# Binder replacements at the surface of a SpoU-type methyltransferase

The target is a SpoU-type tRNA/rRNA methyltransferase domain-containing protein from a marine sediment metagenome, and this sequence may be just one domain of it. The site consists mostly of loops, flanked by strands and helices, and mixes hydrophobic and charged side chains.

Target sequence: MEIDGEEMRSVAMIRTKHWNNAYSVMRTANGLGFDYVYLVDLGMGKPPRMNRKKIDLGRRPHDMFQLLTMERFMEEVVPSYNVVSMELTEEAQELVEFEWPENPLIVVGPENGDIPDNILGVGQQVKVSMRDVVNCFNVACAASIAMWDYSSKVKK

Starting binder, an 83-residue minibinder: HLTEAEVEALFDLADYLMDEMYRIAAKNPEAYAAAGYAGEDEDPDDPPAPSDEDIELNFDNPEIRPVLDAFNAVQRALIEHRR

Computed backbone of the complex, before any changes:
Amino acid sequence: MEIDGEEMRSVAMIRTKHWNNAYSVMRTANGLGFDYVYLVDLGMGKPPRMNRKKIDLGRRPHDMFQLLTMERFMEEVVPSYNVVSMELTEEAQELVEFEWPENPLIVVGPENGDIPDNILGVGQQVKVSMRDVVNCFNVACAASIAMWDYSSKVKK
Amino acid sequence: HLTEAEVEALFDLADYLMDEMYRIAAKNPEAYAAAGYAGEDEDPDDPPAPSDEDIELNFDNPEIRPVLDAFNAVQRALIEHRR
Repeated sequence: MEIDGEEMRSVAMIRTKHWNNAYSVMRTANGLGFDYVYLVDLGMGKPPRMNRKKIDLGRRPHDMFQLLTMERFMEEVVPSYNVVSMELTEEAQELVEFEWPENPLIVVGPENGDIPDNILGVGQQVKVSMRDVVNCFNVACAASIAMWDYSSKVKK
Repeated sequence: HLTEAEVEALFDLADYLMDEMYRIAAKNPEAYAAAGYAGEDEDPDDPPAPSDEDIELNFDNPEIRPVLDAFNAVQRALIEHRR
């Protein structure tokens, strides 16, 4: 897929289990100027019907996403971006010290699982330190923290 | 360059294509089983009908793939208009 020559910044959610998390990410991405939200290997049933009568062209984040298999994601999307995975691995850098690449693709995993190794091996990994009493953030919160960190460091 | 009416039509089309994908998926009993449809208390001769919330899409299904491609194309047009 050919993407416009302008710099891109996007989010991918891997096998997200709940539409409310996906919609939260879509809303935050739109508000922070991120371009695409990719839902990869969708793990959810039919989305709830949204009220379409209140369409504001710049403020309708819940209906703007792409649906991909893992195969198509890896072949058609990943090559256009620099992948930044949110995961608690030993390889992960602390987000607060992280220097964002051009054309970032923020990747978050499923609510109850890890990002697959084929994605973790492609790009860079970042983590957010938490108090010992919390194992991980909600997936939509993690994506939102990363998007805000990008926005605060990459002045636009 | 899309007009407001064209944007609304594209959102309506995307909704239709999403519904169509789930309608196609609903013809496959395996989609309901993957959603945990059958339970131990159920009558095996007359099981309860699954709901739309129980259906998962199989993106490798050749009947779904063209509708998925159309859905993504419509969504891409909307995203590019917003950019």

All structures are models and all binding effects are predictions from their interfaces, with nothing measured. Each mutant is made from and compared with the baseline, the best binder so far.

## 1. p.Phe11Leu and p.Arg82Ile

Together, p.Phe11Leu and p.Arg82Ile are predicted to destabilize the complex. In the first helix, Leu11 keeps target Met64 but exchanges target Arg52 and Arg60 for Ile55. In the second, Ile82 rests against target Pro61, without arginine's hydrogen bonds to target Asn30 and the Asp35 backbone. Either replacement could be responsible.

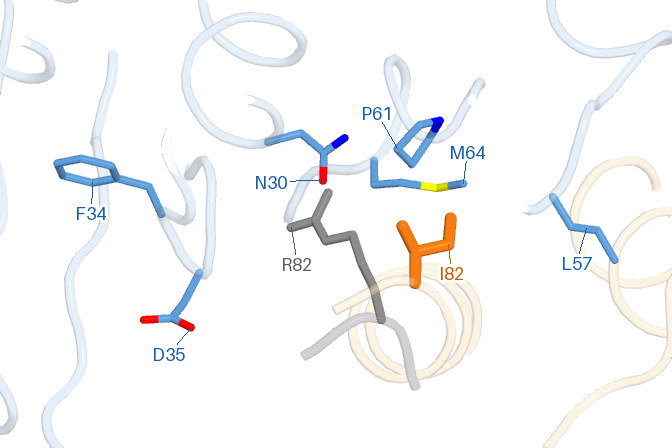
The site of p.Arg82Ile near target Asn30, Asp35 and Pro61, with the old side chain gray, the new one orange and target residues blue. Throughout, dashed lines are the polar contacts of just the one model drawn; the text counts only contacts that most of the models share.

## 2. p.Asp52Pro and p.Leu68Ile

With p.Asp52Pro and p.Leu68Ile, the modelled interaction is essentially unchanged. The binder's loop loses its salt bridge to target Lys46, and Ile68 only grazes target Leu67. New contacts from binder Tyr37 and Met21 to those same residues may compensate.

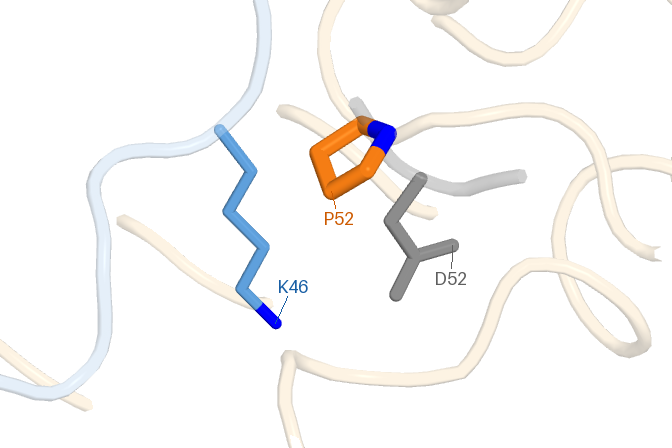
Replacement p.Asp52Pro beside target Lys46.

## 3. p.Phe71Arg and p.Arg76Glu

The pair p.Phe71Arg and p.Arg76Glu is expected to hurt. Arg71 hydrogen-bonds to the backbone of target Phe65 but gives up the ring's hydrophobic contact with target Leu67. Glu76 still reaches target Tyr36 and Gln66. Elsewhere, binder Asp19 loses its salt bridges to target Lys46 and Arg49, so the cost may be distributed.

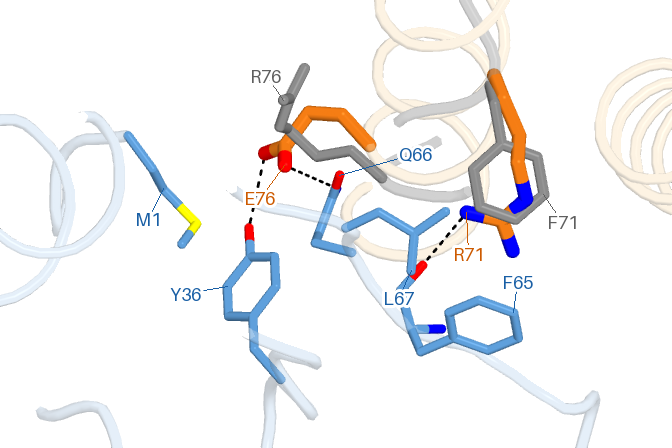
Replacements p.Phe71Arg and p.Arg76Glu near target Tyr36, Phe65, Gln66 and Leu67.

## 4. p.Asn72Tyr

The modelled interaction gets weaker with p.Asn72Tyr. Asn72, in the second helix, hydrogen-bonds with target Gln66 and the Leu67 backbone. Tyrosine instead reaches target Leu68, Arg72 and Glu76. A small amide probably suits this strand edge better than a bulky ring.

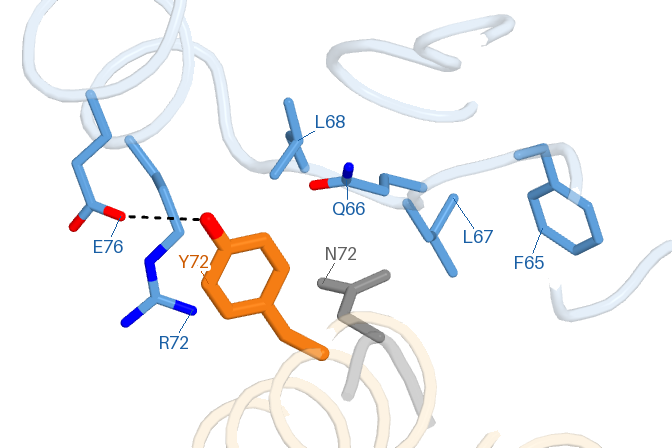
Replacement p.Asn72Tyr among target Gln66, Leu67, Leu68, Arg72 and Glu76.

## 5. p.Phe11Leu and p.Glu56Thr

Combining p.Phe11Leu with p.Glu56Thr is predicted to be neutral. Leu11 trades the ring's packing for a backbone hydrogen bond with target Arg52, and loop residue Thr56 only brushes target Gly43. Binder Asp12 gains a salt bridge to target Arg52, perhaps balancing the losses.

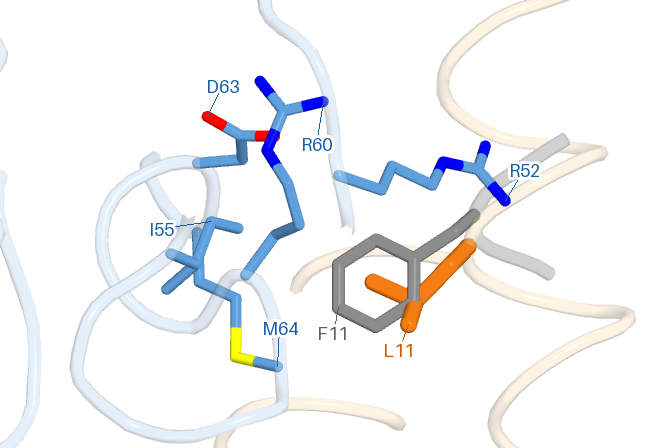
Replacement p.Phe11Leu near target Arg52, Arg60 and Met64.

## 6. p.Phe11Tyr and p.Asp12Pro

The mutant carrying p.Phe11Tyr and p.Asp12Pro is expected to bind much like the baseline. Tyr11 retains only target Arg60, which also gains a salt bridge from binder Asp15. Neither residue at position 12 touches the target consistently.

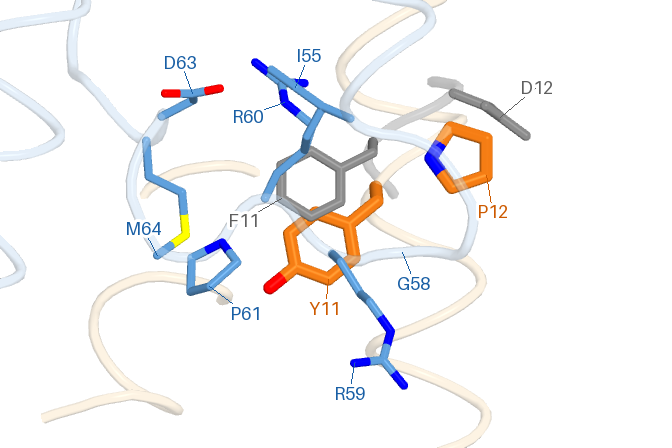
Replacements p.Phe11Tyr and p.Asp12Pro near target Arg60, Pro61 and Met64.

## 7. p.Arg82Thr

Replacement p.Arg82Thr leaves predicted stability about the same. Threonine drops the hydrogen bonds to target Asn30 and Asp35 and scarcely reaches target Met64. Those bonds appear dispensable, so their loss alone is unlikely to explain mutant 1.

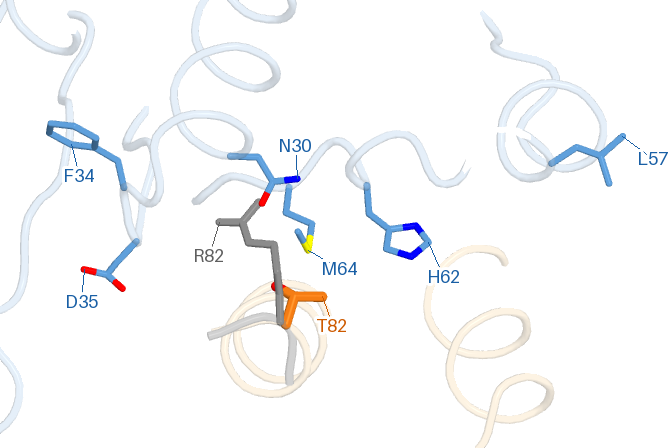
Replacement p.Arg82Thr near target Asn30, Asp35 and Met64.

## 8. p.Asp69Glu

The modelled interaction holds steady with p.Asp69Glu. Both acids form a salt bridge from the second helix to target Arg72, whose flexible side chain presumably accommodates the extra length.

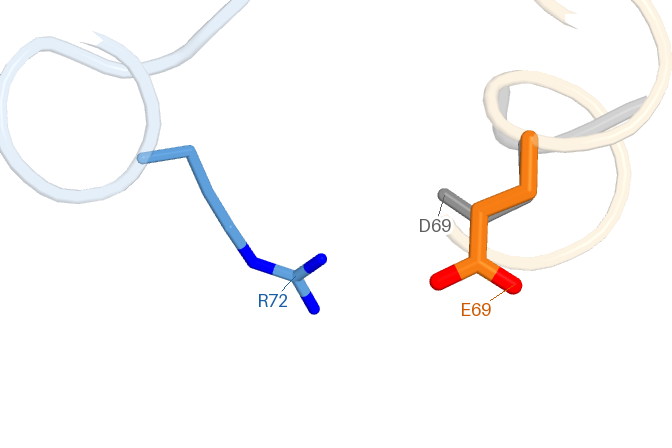
Replacement p.Asp69Glu opposite target Arg72.

## 9. p.Ile79Ala

Replacement p.Ile79Ala is predicted to destabilize the complex. Ile79, late in the second helix, spans target Tyr36 and Met64. Alanine reaches only Tyr36, and binder Arg76 also loses contact with that ring. The methyl group probably leaves this hydrophobic patch underfilled.

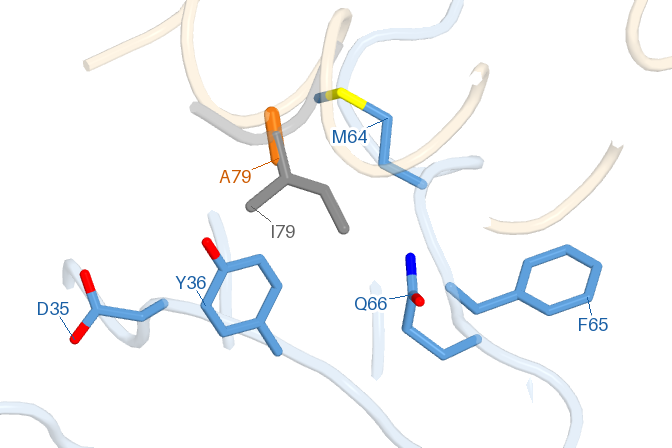
Replacement p.Ile79Ala near target Tyr36 and Met64.

## 10. p.Phe11Tyr

On its own, p.Phe11Tyr is expected to hurt. The ring leaves target Arg52 and Met64 for His62 and Asp63, hydrogen-bonding to the latter. Binder Arg82 and Arg83 lose polar contacts with target Asn30 and Glu6, respectively. The contacts do not clearly explain why adding Pro12 made this replacement tolerable in mutant 6.

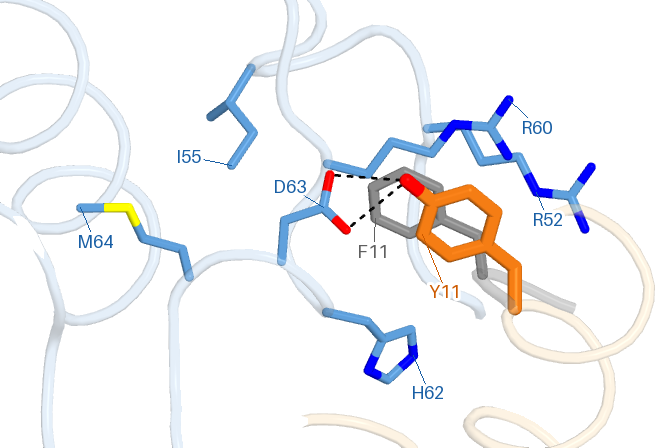
Replacement p.Phe11Tyr among target Arg52, Arg60, His62 and Asp63.

## 11. p.Phe11Arg and p.Tyr22Phe

With p.Phe11Arg and p.Tyr22Phe, the modelled interaction gets stronger. Arg11 forms salt bridges to target Asp56 and Asp63 and lies against target Pro61 and Arg52, despite sharing the latter's charge. Binder Glu8 and Asp12 now pair with that arginine. Phe22 still covers target Gly45 and Lys46 but loses tyrosine's hydrogen bonds to the Met44 and Gly45 backbone.

The new charge network is a plausible source of the gain, although neither replacement is tested alone. Both enter the baseline.

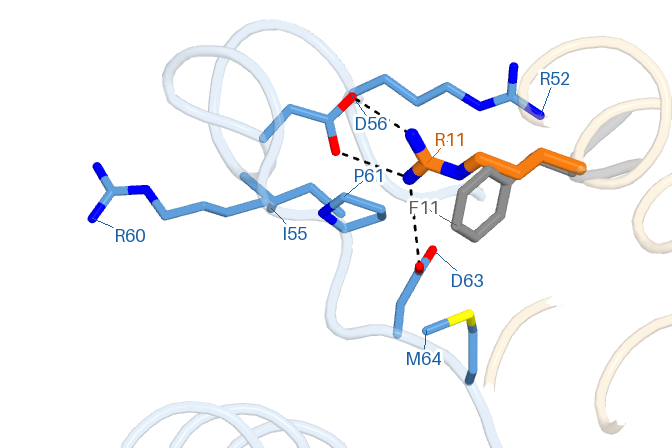
Replacement p.Phe11Arg among target Arg52, Asp56, Pro61 and Asp63.

## 12. p.Arg65Val

Replacement p.Arg65Val is expected neither to help nor to hurt. Binder Arg65 approaches target Arg72 in some models, but in this comparison neither it nor valine makes a lasting contact, consistent with a peripheral position.

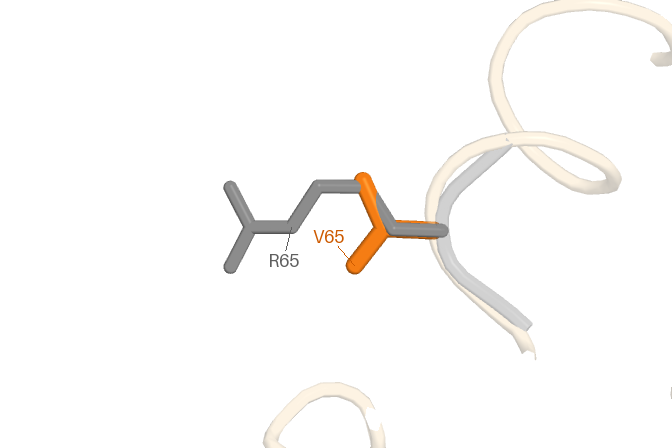
Replacement p.Arg65Val, with no target residue close enough to draw.

## 13. p.Asp12Leu and p.Arg83Tyr

Together, p.Asp12Leu and p.Arg83Tyr are predicted to destabilize the complex severely. Leu12 cannot make the salt bridge to target Arg52, and the terminal Tyr83 loses arginine's bridges to target Glu6 and Asp35. The binder shifts, and its Glu8 also releases target Arg52. Removing charged anchors from both ends may be the cause, though their shares are unknown.

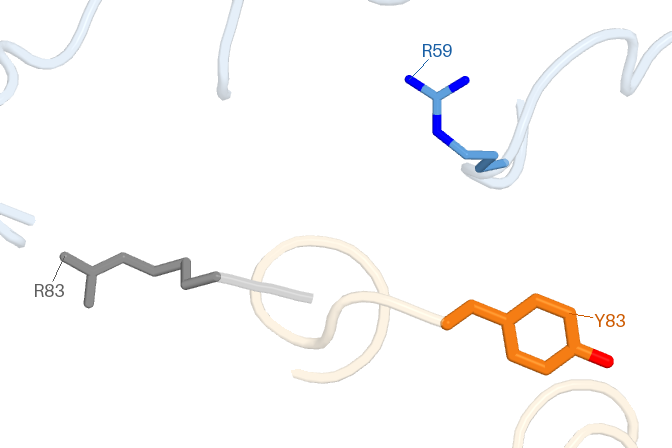
Replacement p.Arg83Tyr near target Arg59, with the old binder laid onto the new pose.

## 14. p.Phe59Met

Replacement p.Phe59Met is predicted to stabilize the complex. In the binder's loop, methionine keeps target Leu68 and Thr69 while exchanging Leu42 for Asp41 and Leu67. Binder Gln75 also regains a hydrogen bond to the backbone of target Phe65. A flexible hydrophobic chain may follow this surface better than a rigid ring. Met59 joins the baseline.

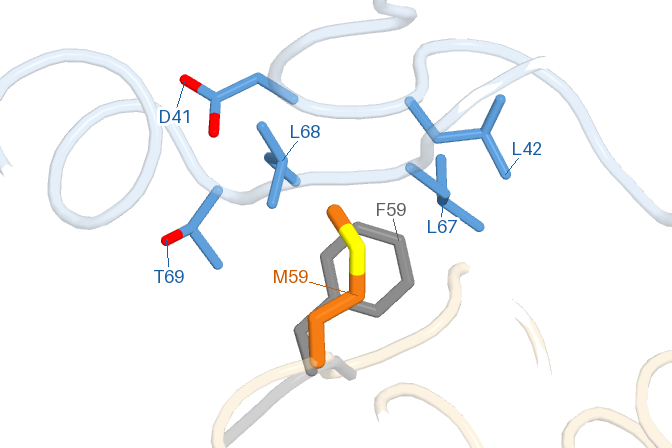
Replacement p.Phe59Met among target Asp41, Leu42, Leu67, Leu68 and Thr69.

## 15. p.Ala14Arg and p.Ile79Ala

The modelled interaction gets weaker with p.Ala14Arg and p.Ile79Ala. Unlike alanine, Arg14 reaches the target, forming a salt bridge to Asp63 and a hydrogen bond to the His62 backbone. However, Ala79 again loses target Met64, and binder Arg11 parts from target Arg52.

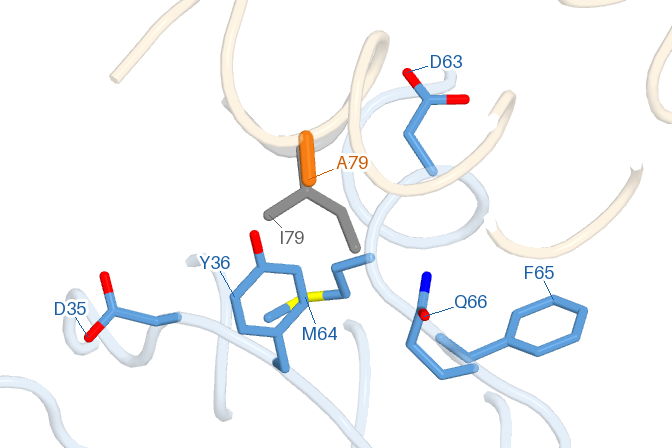
Replacement p.Ile79Ala near target Tyr36, Asp63 and Met64.

## 16. p.Ile79Ala

Alone on this baseline, p.Ile79Ala is expected to hurt greatly. Contact with target Met64 disappears, as do the salt bridges from binder Glu8 to target Arg52 and binder Arg11 to target Asp56. Ile79 may help seat the whole binder, and Arg14 seems to have cushioned its loss in mutant 15.

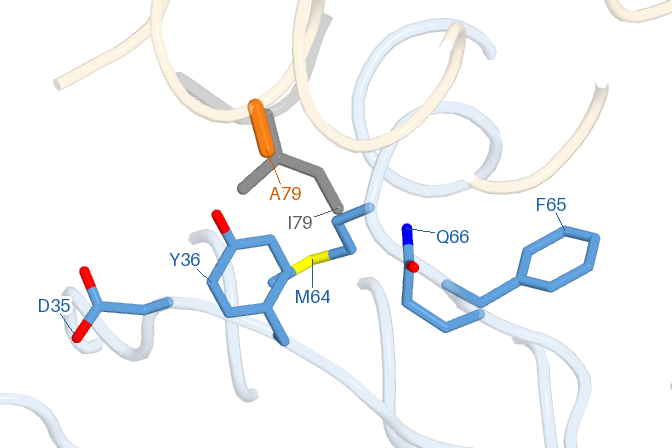
Replacement p.Ile79Ala beside target Tyr36, Met64 and Phe65.

## 17. p.Asp52Gln and p.Glu80Asp

With p.Asp52Gln and p.Glu80Asp, the modelled interaction gets much weaker. Neutral Gln52 releases target Lys46. The shorter Asp80 still hydrogen-bonds to target Tyr36 but misses target Ile3. The binder moves, pulling its Gln75 and Leu78 off target Met64. Since mutant 2 tolerates losing the same salt bridge, that loss may not be the whole explanation.

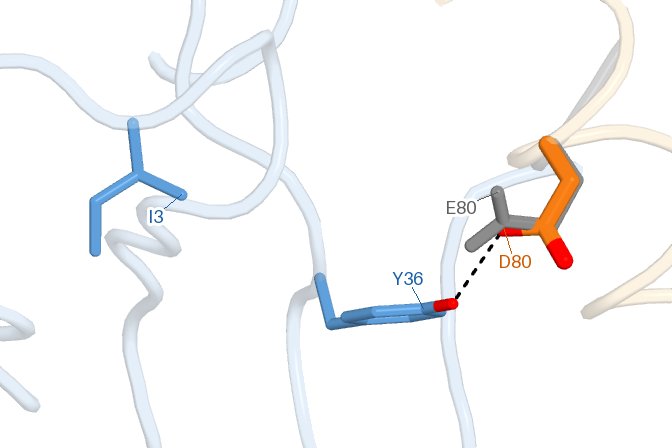
Replacement p.Glu80Asp near target Ile3 and Tyr36.

## 18. p.Leu68Val

Replacement p.Leu68Val is predicted to destabilize the complex. Valine hardly reaches target Leu67, the binder repositions, and its Arg11 loses the bridge to target Asp56. Reduced reach is a possible cause, although isoleucine also loosens this contact without an overall penalty in mutant 2.

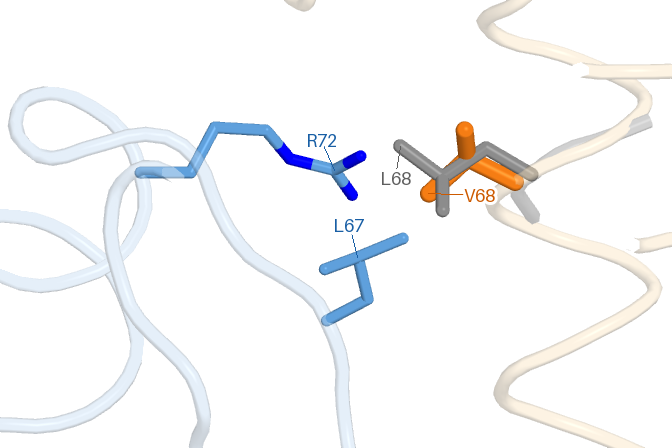
Replacement p.Leu68Val near target Leu67 and Arg72.

## The final binder and what the target favors

The best design is mutant 14, carrying p.Phe11Arg, p.Tyr22Phe and p.Phe59Met. Its interface is modelled with confidence, and its predicted interaction is much stronger than the starting binder's.

Final sequence: HLTEAEVEALRDLADYLMDEMFRIAAKNPEAYAAAGYAGEDEDPDDPPAPSDEDIELNMDNPEIRPVLDAFNAVQRALIEHRR

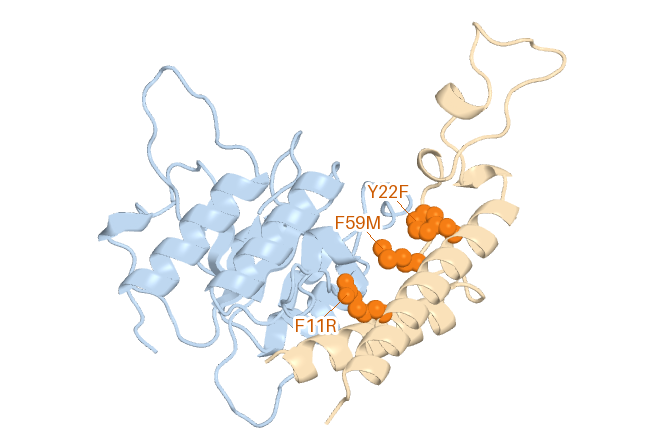
The final complex, with the target pale blue, the binder pale orange and side chains that differ from the start as orange spheres.

The predictions favor hydrophobic contact along target Tyr36 and Met64 to Thr69. On the binder, that means a substantial side chain such as Ile79, a flexible Met59 and Leu68 rather than valine, with a small amide at 72 to hydrogen-bond to the strand edge.

Around this core, they favor complementary charges. Binder Arg11, introduced alongside Phe22, meets target Asp56 and Asp63, while binder acids at 8, 12, 15 and 19 face target Arg52, Arg49 and Lys46. Binder Asp12, Asp52, Phe71, Arg76, Glu80 and Arg83 are prudent to keep, though they were only replaced in pairs. Valine at 65, glutamate at 69 and threonine at 82 appear tolerated.

The models argue against shrinking Ile79 or Leu68, placing a large ring at 72, introducing Tyr11 alone, or removing the charges at 12 and 83 together.